Substitutions in a minibinder for an LprI-like domain

The target was the lysozyme inhibitor LprI-like N-terminal domain-containing protein of Pseudovibrio axinellae.

Target sequence: MKSFQKLFFCFSLILIHSAISATAQTPTKQEIEVIAKCVENRGGGYPAMACYGEVTEECIGEAYQNSKMVYCAVQEYMIWDQRLNAAYQKIMKVAKPQVKTSLKSAQKSWIKFRDETCSANAMVFEGGTLASLIMADCLSEQTAVRSLQLEQFITEADLFD

Starting binder: MEKEYKRLMKIVSGNEEAKKLLEKFAKSDKKDPDIPLEVLSALRKSPDANSAAIAAMIRFAKKAYYEALAE

This is the structural model for those sequences.
Amino acid sequence: MKSFQKLFFCFSLILIHSAISATAQTPTKQEIEVIAKCVENRGGGYPAMACYGEVTEECIGEAYQNSKMVYCAVQEYMIWDQRLNAAYQKIMKVAKPQVKTSLKSAQKSWIKFRDETCSANAMVFEGGTLASLIMADCLSEQTAVRSLQLEQFITEADLFD
Amino acid sequence: MEKEYKRLMKIVSGNEEAKKLLEKFAKSDKKDPDIPLEVLSALRKSPDANSAAIAAMIRFAKKAYYEALAE
């Protein structure tokens, strides 16, 4: 419980320092629709995992500034986070108690896995501005994959009864 | 992937080894998973290694992998 909140606080503190210097980030309606259309056109599931990076690439365009590239990766991460949370809440509304309990535990483990995996990936590049960009892109990718897994989970099984 | 390929080719245009490897990867029917690693190795040899080039190559390789899983 406390270590879990500390991990969120560490990530939030980094974002808070950035937000003190700039406007708080939120994904645009157009960016949300880019991901939604990509996922729909690919039929969800494994084919839709290739939708990762669509918003990041469009947002970056021709920019070379690391701060812009990190900003764009965070825009996409927030879209996948919204999708993940929506899928999770949908499951929690209808699932049997033992499914809810197991998925809640799995989600806690996944958050720890994501944060540790992305930290390790960023460390390969030994800090600096590249490490921040790799971290943000890793968070976006991992959250995309997980959200699509949860969306598929909704469709595969009799989650009620 | 055409848009991502064009941007990446522009970013790596100053590194002939990386450029040739990336062209080989894009033209092949079979996406050899070792080629992205070779491109990254070529990019990191340059004293002017660019964060944008490295990050874009990693994202492109991941997207290519997910495309291959779909088909």

All structures and binding effects described here were computed, not measured in a laboratory.

1. K3F/K62F sharply reduced predicted binding relative to the starting binder, which remained the running best. Binder K3 had formed a salt bridge with target E58, while K62, in helix 4, had paired with target E141 and lain against Y52. Phenylalanine could supply neither charge, but the mutant could not be placed reliably, so its contacts were unknown.

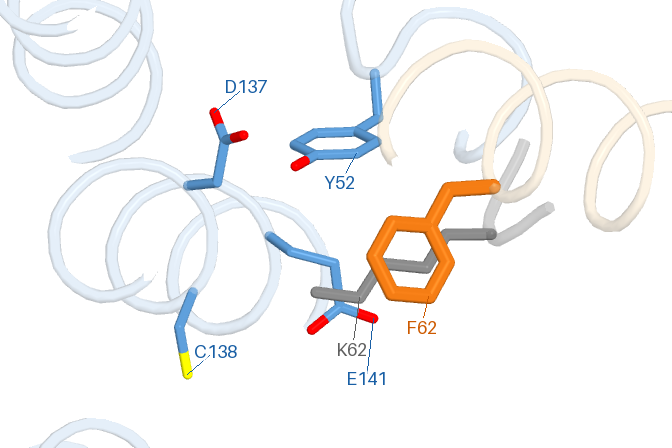
K62F beside target Y52, D137 and E141, with the old side chain gray, the new one orange and target residues blue. Each close-up shows one of several predicted models, with close polar atoms joined by dashes; some don't hold up in repeat predictions, and the text doesn't count them.

2. Computationally, the binder carrying K10Q/S51Q/A70K bound unfavorably compared with the running best. Q51 still touched target L130, but Q10 gave up a salt bridge to target E62, and K70 lost alanine's contact with target P47. Binder R7 and R59 also lost their bridges to target E57, so weaker charge pairing may have contributed.

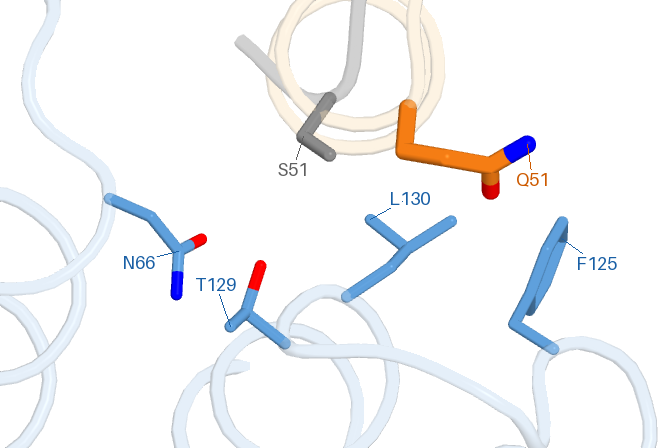
S51Q with target N66, T129 and L130.

3. With S28T/A55F included, the binder was predicted to outbind the running best, and replaced it. In helix 4, A55 had reached only target L133, whereas the phenylalanine ring also met M69 and D137. Binder loop residue 28 made no lasting contact in either form. Fuller coverage of a largely nonpolar patch probably explained the gain, although binder R59 lost its bridge to target D137.

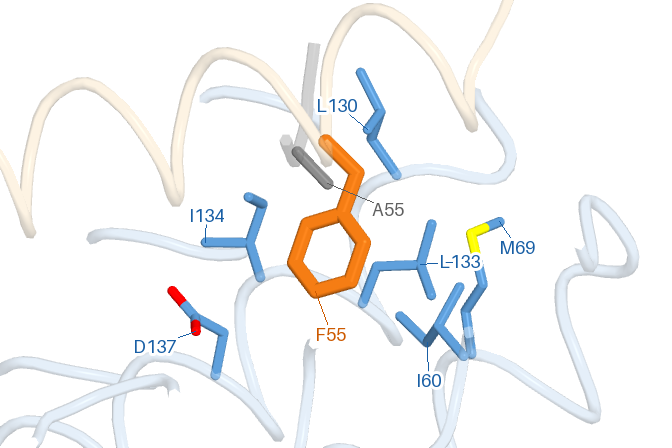
A55F with target M69, L133 and D137.

4. The R7L/R44M/S51N mutant was expected to bind far less avidly than the running best. M44 preserved the contact with target F125, and N51 kept serine's hydrogen bond to target T129. L7 rested on target Y64 but surrendered arginine's salt bridge to E57 and hydrogen bond to the G61 backbone, the likeliest source of the decline.

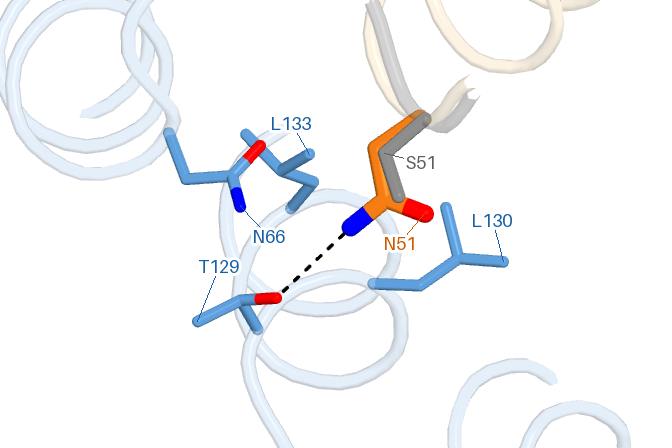
S51N with target N66, T129 and L130.

5. When K62L/A70Q was introduced, modelled binding was greatly weakened. L62 still lay against target Y52 but lost lysine's salt bridges to D137 and E141. Q70 added a hydrogen bond to the backbone of target P47, while binder Y66 withdrew from target A50 and V145. As in the first mutant, the result suggested that this acidic site needed a positive partner.

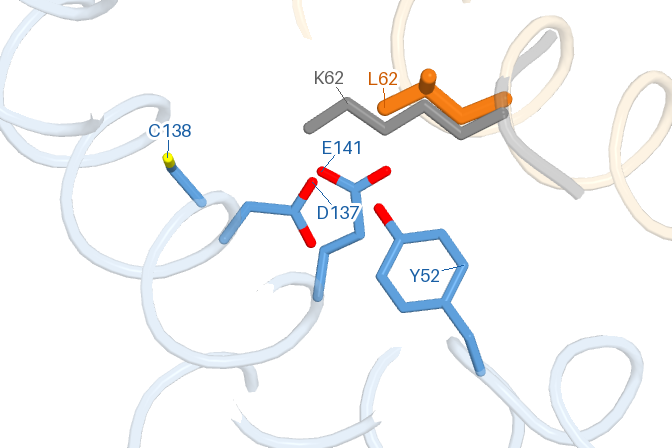
K62L with target Y52, D137 and E141.

6. K63Q/A70M seemed to diminish predicted affinity. Q63 kept a hydrogen bond to the backbone of target Y52 and added one to E57, but lost lysine's bond to the A50 backbone and bridge to E54. M70 still touched target P47. Binder Y66 again left target A50 and V145, perhaps because a longer neighbor shifted the end of helix 4.

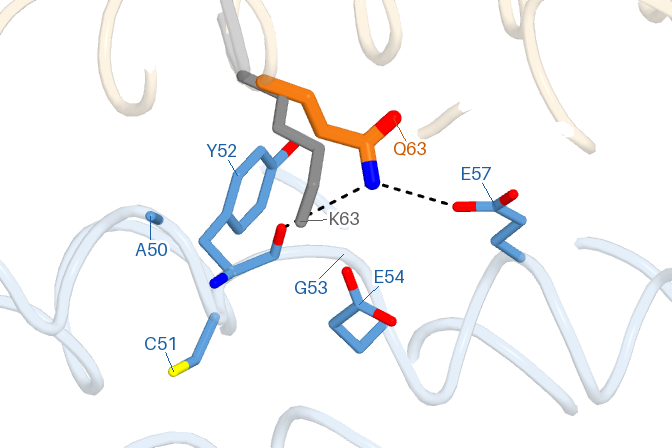
K63Q with target A50, Y52, E54 and E57.

7. The net effect of E4L/S51R/L69K was to reduce computed binding. L4 removed a negative charge beside target E57, R51 retained serine's contacts with target T129 and L130, and binder residue 69 still only grazed target Y46. These changes did not explain the decline, although binder Y66 once more lost target A50 and V145.

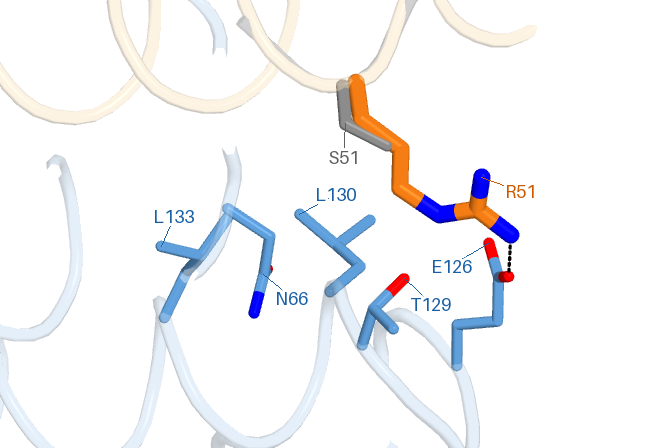
S51R with target T129 and L130.

8. In the calculation, R59W/Y66H compared very unfavorably with the running best. Binder R59 had bridged to target E57, and Y66 had nestled among target M49, A50, Y52, E141 and V145, hydrogen bonding to E141. Tryptophan lacks the charge and histidine offers a smaller, more polar ring, but without a dependable model of the complex neither could be singled out.

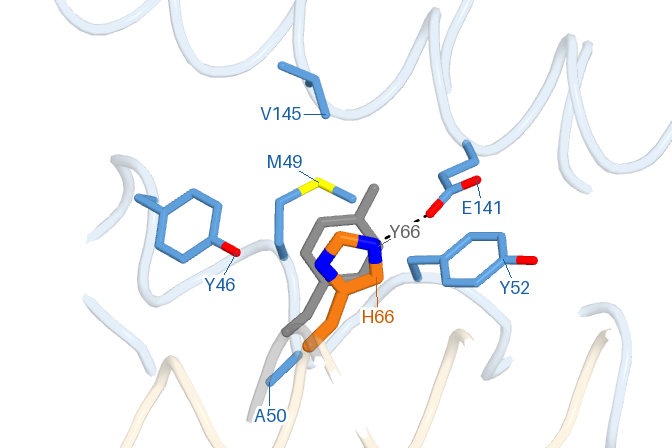
Y66H with target M49, A50, Y52, E141 and V145.

9. Carrying E4R/I11L, the binder was expected to outbind the running best, and took its place. In helix 1, E4 had sat near the like charge of target E57, whereas R4 formed salt bridges with both E54 and E57. L11 reached target Y64, and binder R7 gained a bridge to target E62. Turning repulsion into attraction was probably the main benefit.

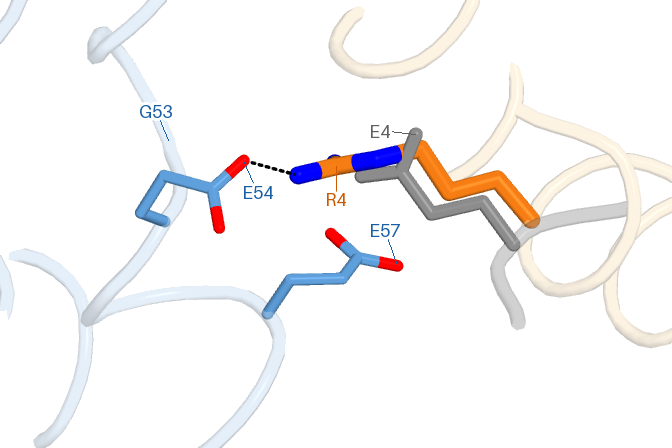
E4R with target G53, E54 and E57.

10. The S51D/A68L mutant was predicted to bind about as avidly as the running best and was not retained. S51 had hydrogen bonded to target N66; aspartate bonded to both N66 and T129 and also touched L130. Binder residue 68 stayed clear of the target. The richer contacts brought no evident advantage in this pairing.

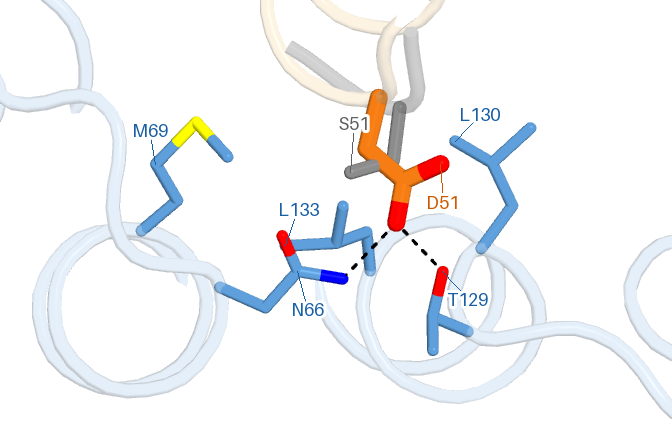
S51D with target N66, T129 and L130.

11. Introducing L11Y/K63S left modelled binding essentially unchanged, and the running best stood. Y11 kept leucine's contact with target Y64 and added hydrogen bonds to the backbone of G61 and A63. S63 lost lysine's bridge to target E54 and both backbone bonds, while binder R4 and R7 each lost a bridge. Gains and losses may have cancelled.

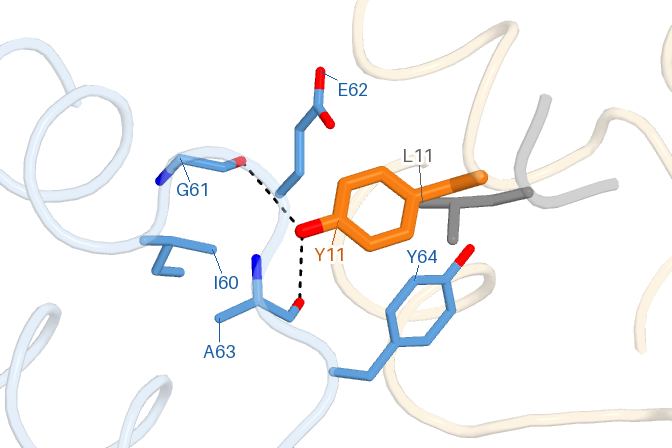
L11Y with target G61, E62, A63 and Y64.

12. P33L/N50T/S51D appeared to enhance predicted affinity and became the running best. D51 again extended serine's bond to target N66 with contacts to T129 and L130, while binder loop residues 33 and 50 had no stable contact before or after. Since the same aspartate contacts had earlier accompanied no gain, they alone did not explain this one; the loop substitutions may have acted through the binder's shape.

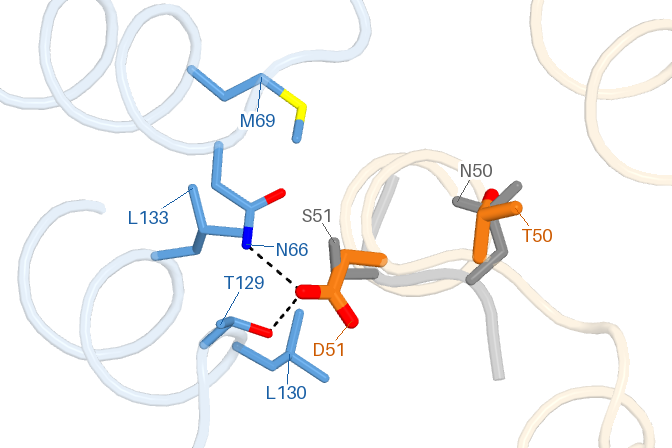
S51D and N50T with target N66, T129 and L130.

13. K63Y/Y66F essentially left computed binding as it was and was not adopted. F66 lost the hydrogen bond to target E141 but kept all of tyrosine's packing, suggesting that the ring mattered more than the hydroxyl. Y63 gave up lysine's polar contacts and merely brushed the target, a loss perhaps offset by a new bridge from binder K10 to target E62.

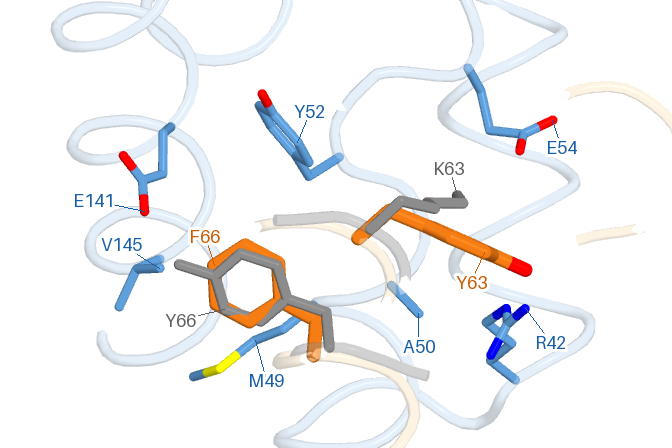
Y66F and K63Y with target M49, A50, Y52, E54 and E141.

14. Computationally, K63R/Y66D bound far more poorly than the running best. R63 preserved the bridge to target E54 and the bond to the A50 backbone, but D66 held none of tyrosine's contacts. A short acid probably could neither fill the site nor sit comfortably near target E141.

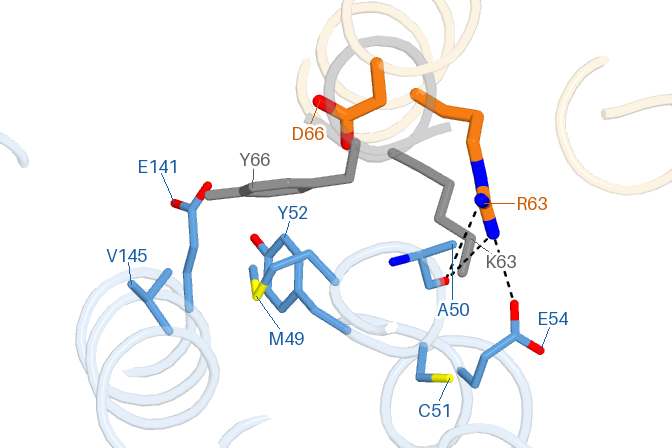
K63R and Y66D with target A50, Y52, E54 and E141.

15. With A52V/F55L/I58W included, the binder was predicted to underperform the running best by a wide margin. V52 kept alanine's contacts with target Y64 and M69. L55 exchanged target M69 and D137 for L130 and I134, and W58 lost isoleucine's hold on target I134. Binder D51 also lost its bond to target T129. Shape, beyond nonpolar character alone, appeared to matter here.

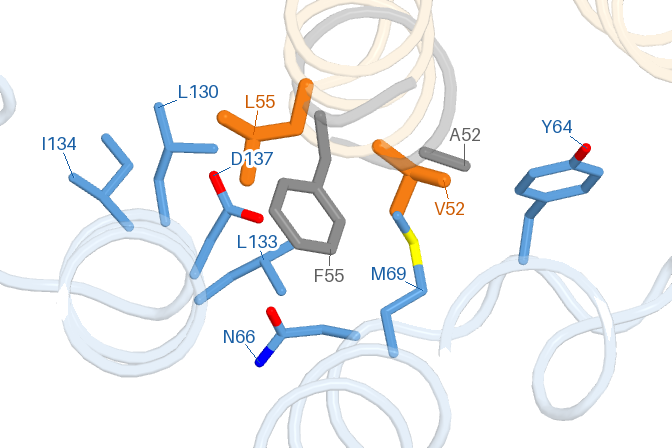
F55L and A52V with target Y64, M69, L133 and I134.

16. The A26G/A61I mutant was expected to bind about as avidly as the running best and was not kept. Neither binder position, in helices 2 and 4 respectively, engaged the target before or after substitution, consistent with the neutral result.

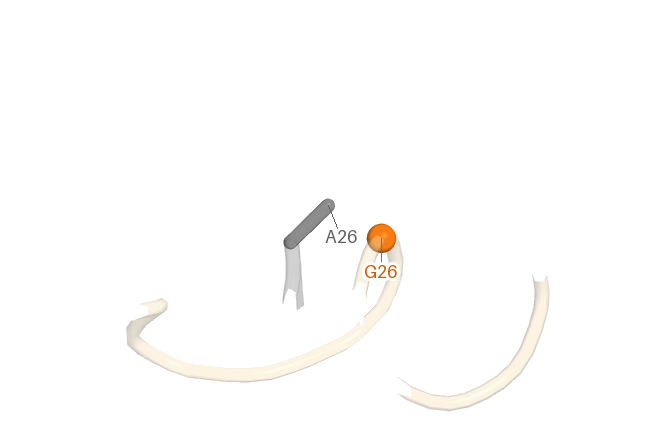
A26G, with no target residue near enough to be drawn.

The best design overall was mutant 12, which carried E4R/I11L/S28T/P33L/N50T/S51D/A55F. It was predicted to bind far better than the starting binder, through a confidently modelled interface.

Final binder: MEKRYKRLMKLVSGNEEAKKLLEKFAKTDKKDLDIPLEVLSALRKSPDATDAAIFAMIRFAKKAYYEALAE

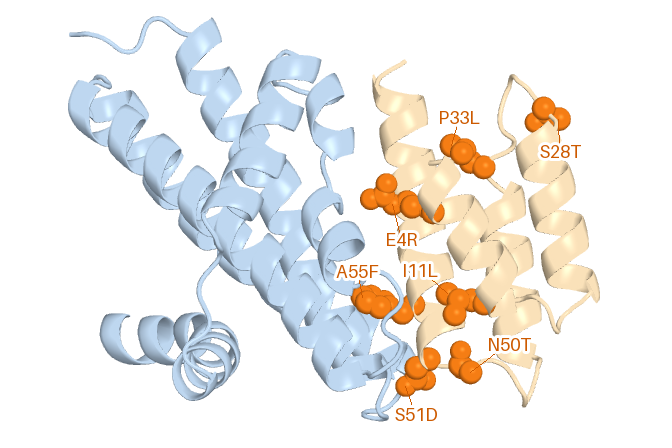
The final complex, with the target pale blue, the binder pale orange and side chains that differ from the start as orange spheres.

The predictions favored a helix 4 with two well-fitted aromatic rings: binder F55 against target M69 and L133, and tyrosine or phenylalanine at binder position 66 among target M49, A50, Y52 and V145. Binder A52, I54 and I58 completed the nonpolar face, A70 met target P47, and D51 hydrogen bonded to target N66 and T129. Around these, the predictions favored positive side chains facing acidic ones: binder R4, R7 and R59 toward target E54, E57 and E62, and binder K62 toward target D137 and E141. Binder K63 was more replaceable.

The changes to avoid, inferred only from combined substitutions, were nonpolar residues at binder positions 7, 59 or 62, aspartate or histidine at 66, longer side chains at 70, and reshaping the nonpolar face at 52, 55 and 58.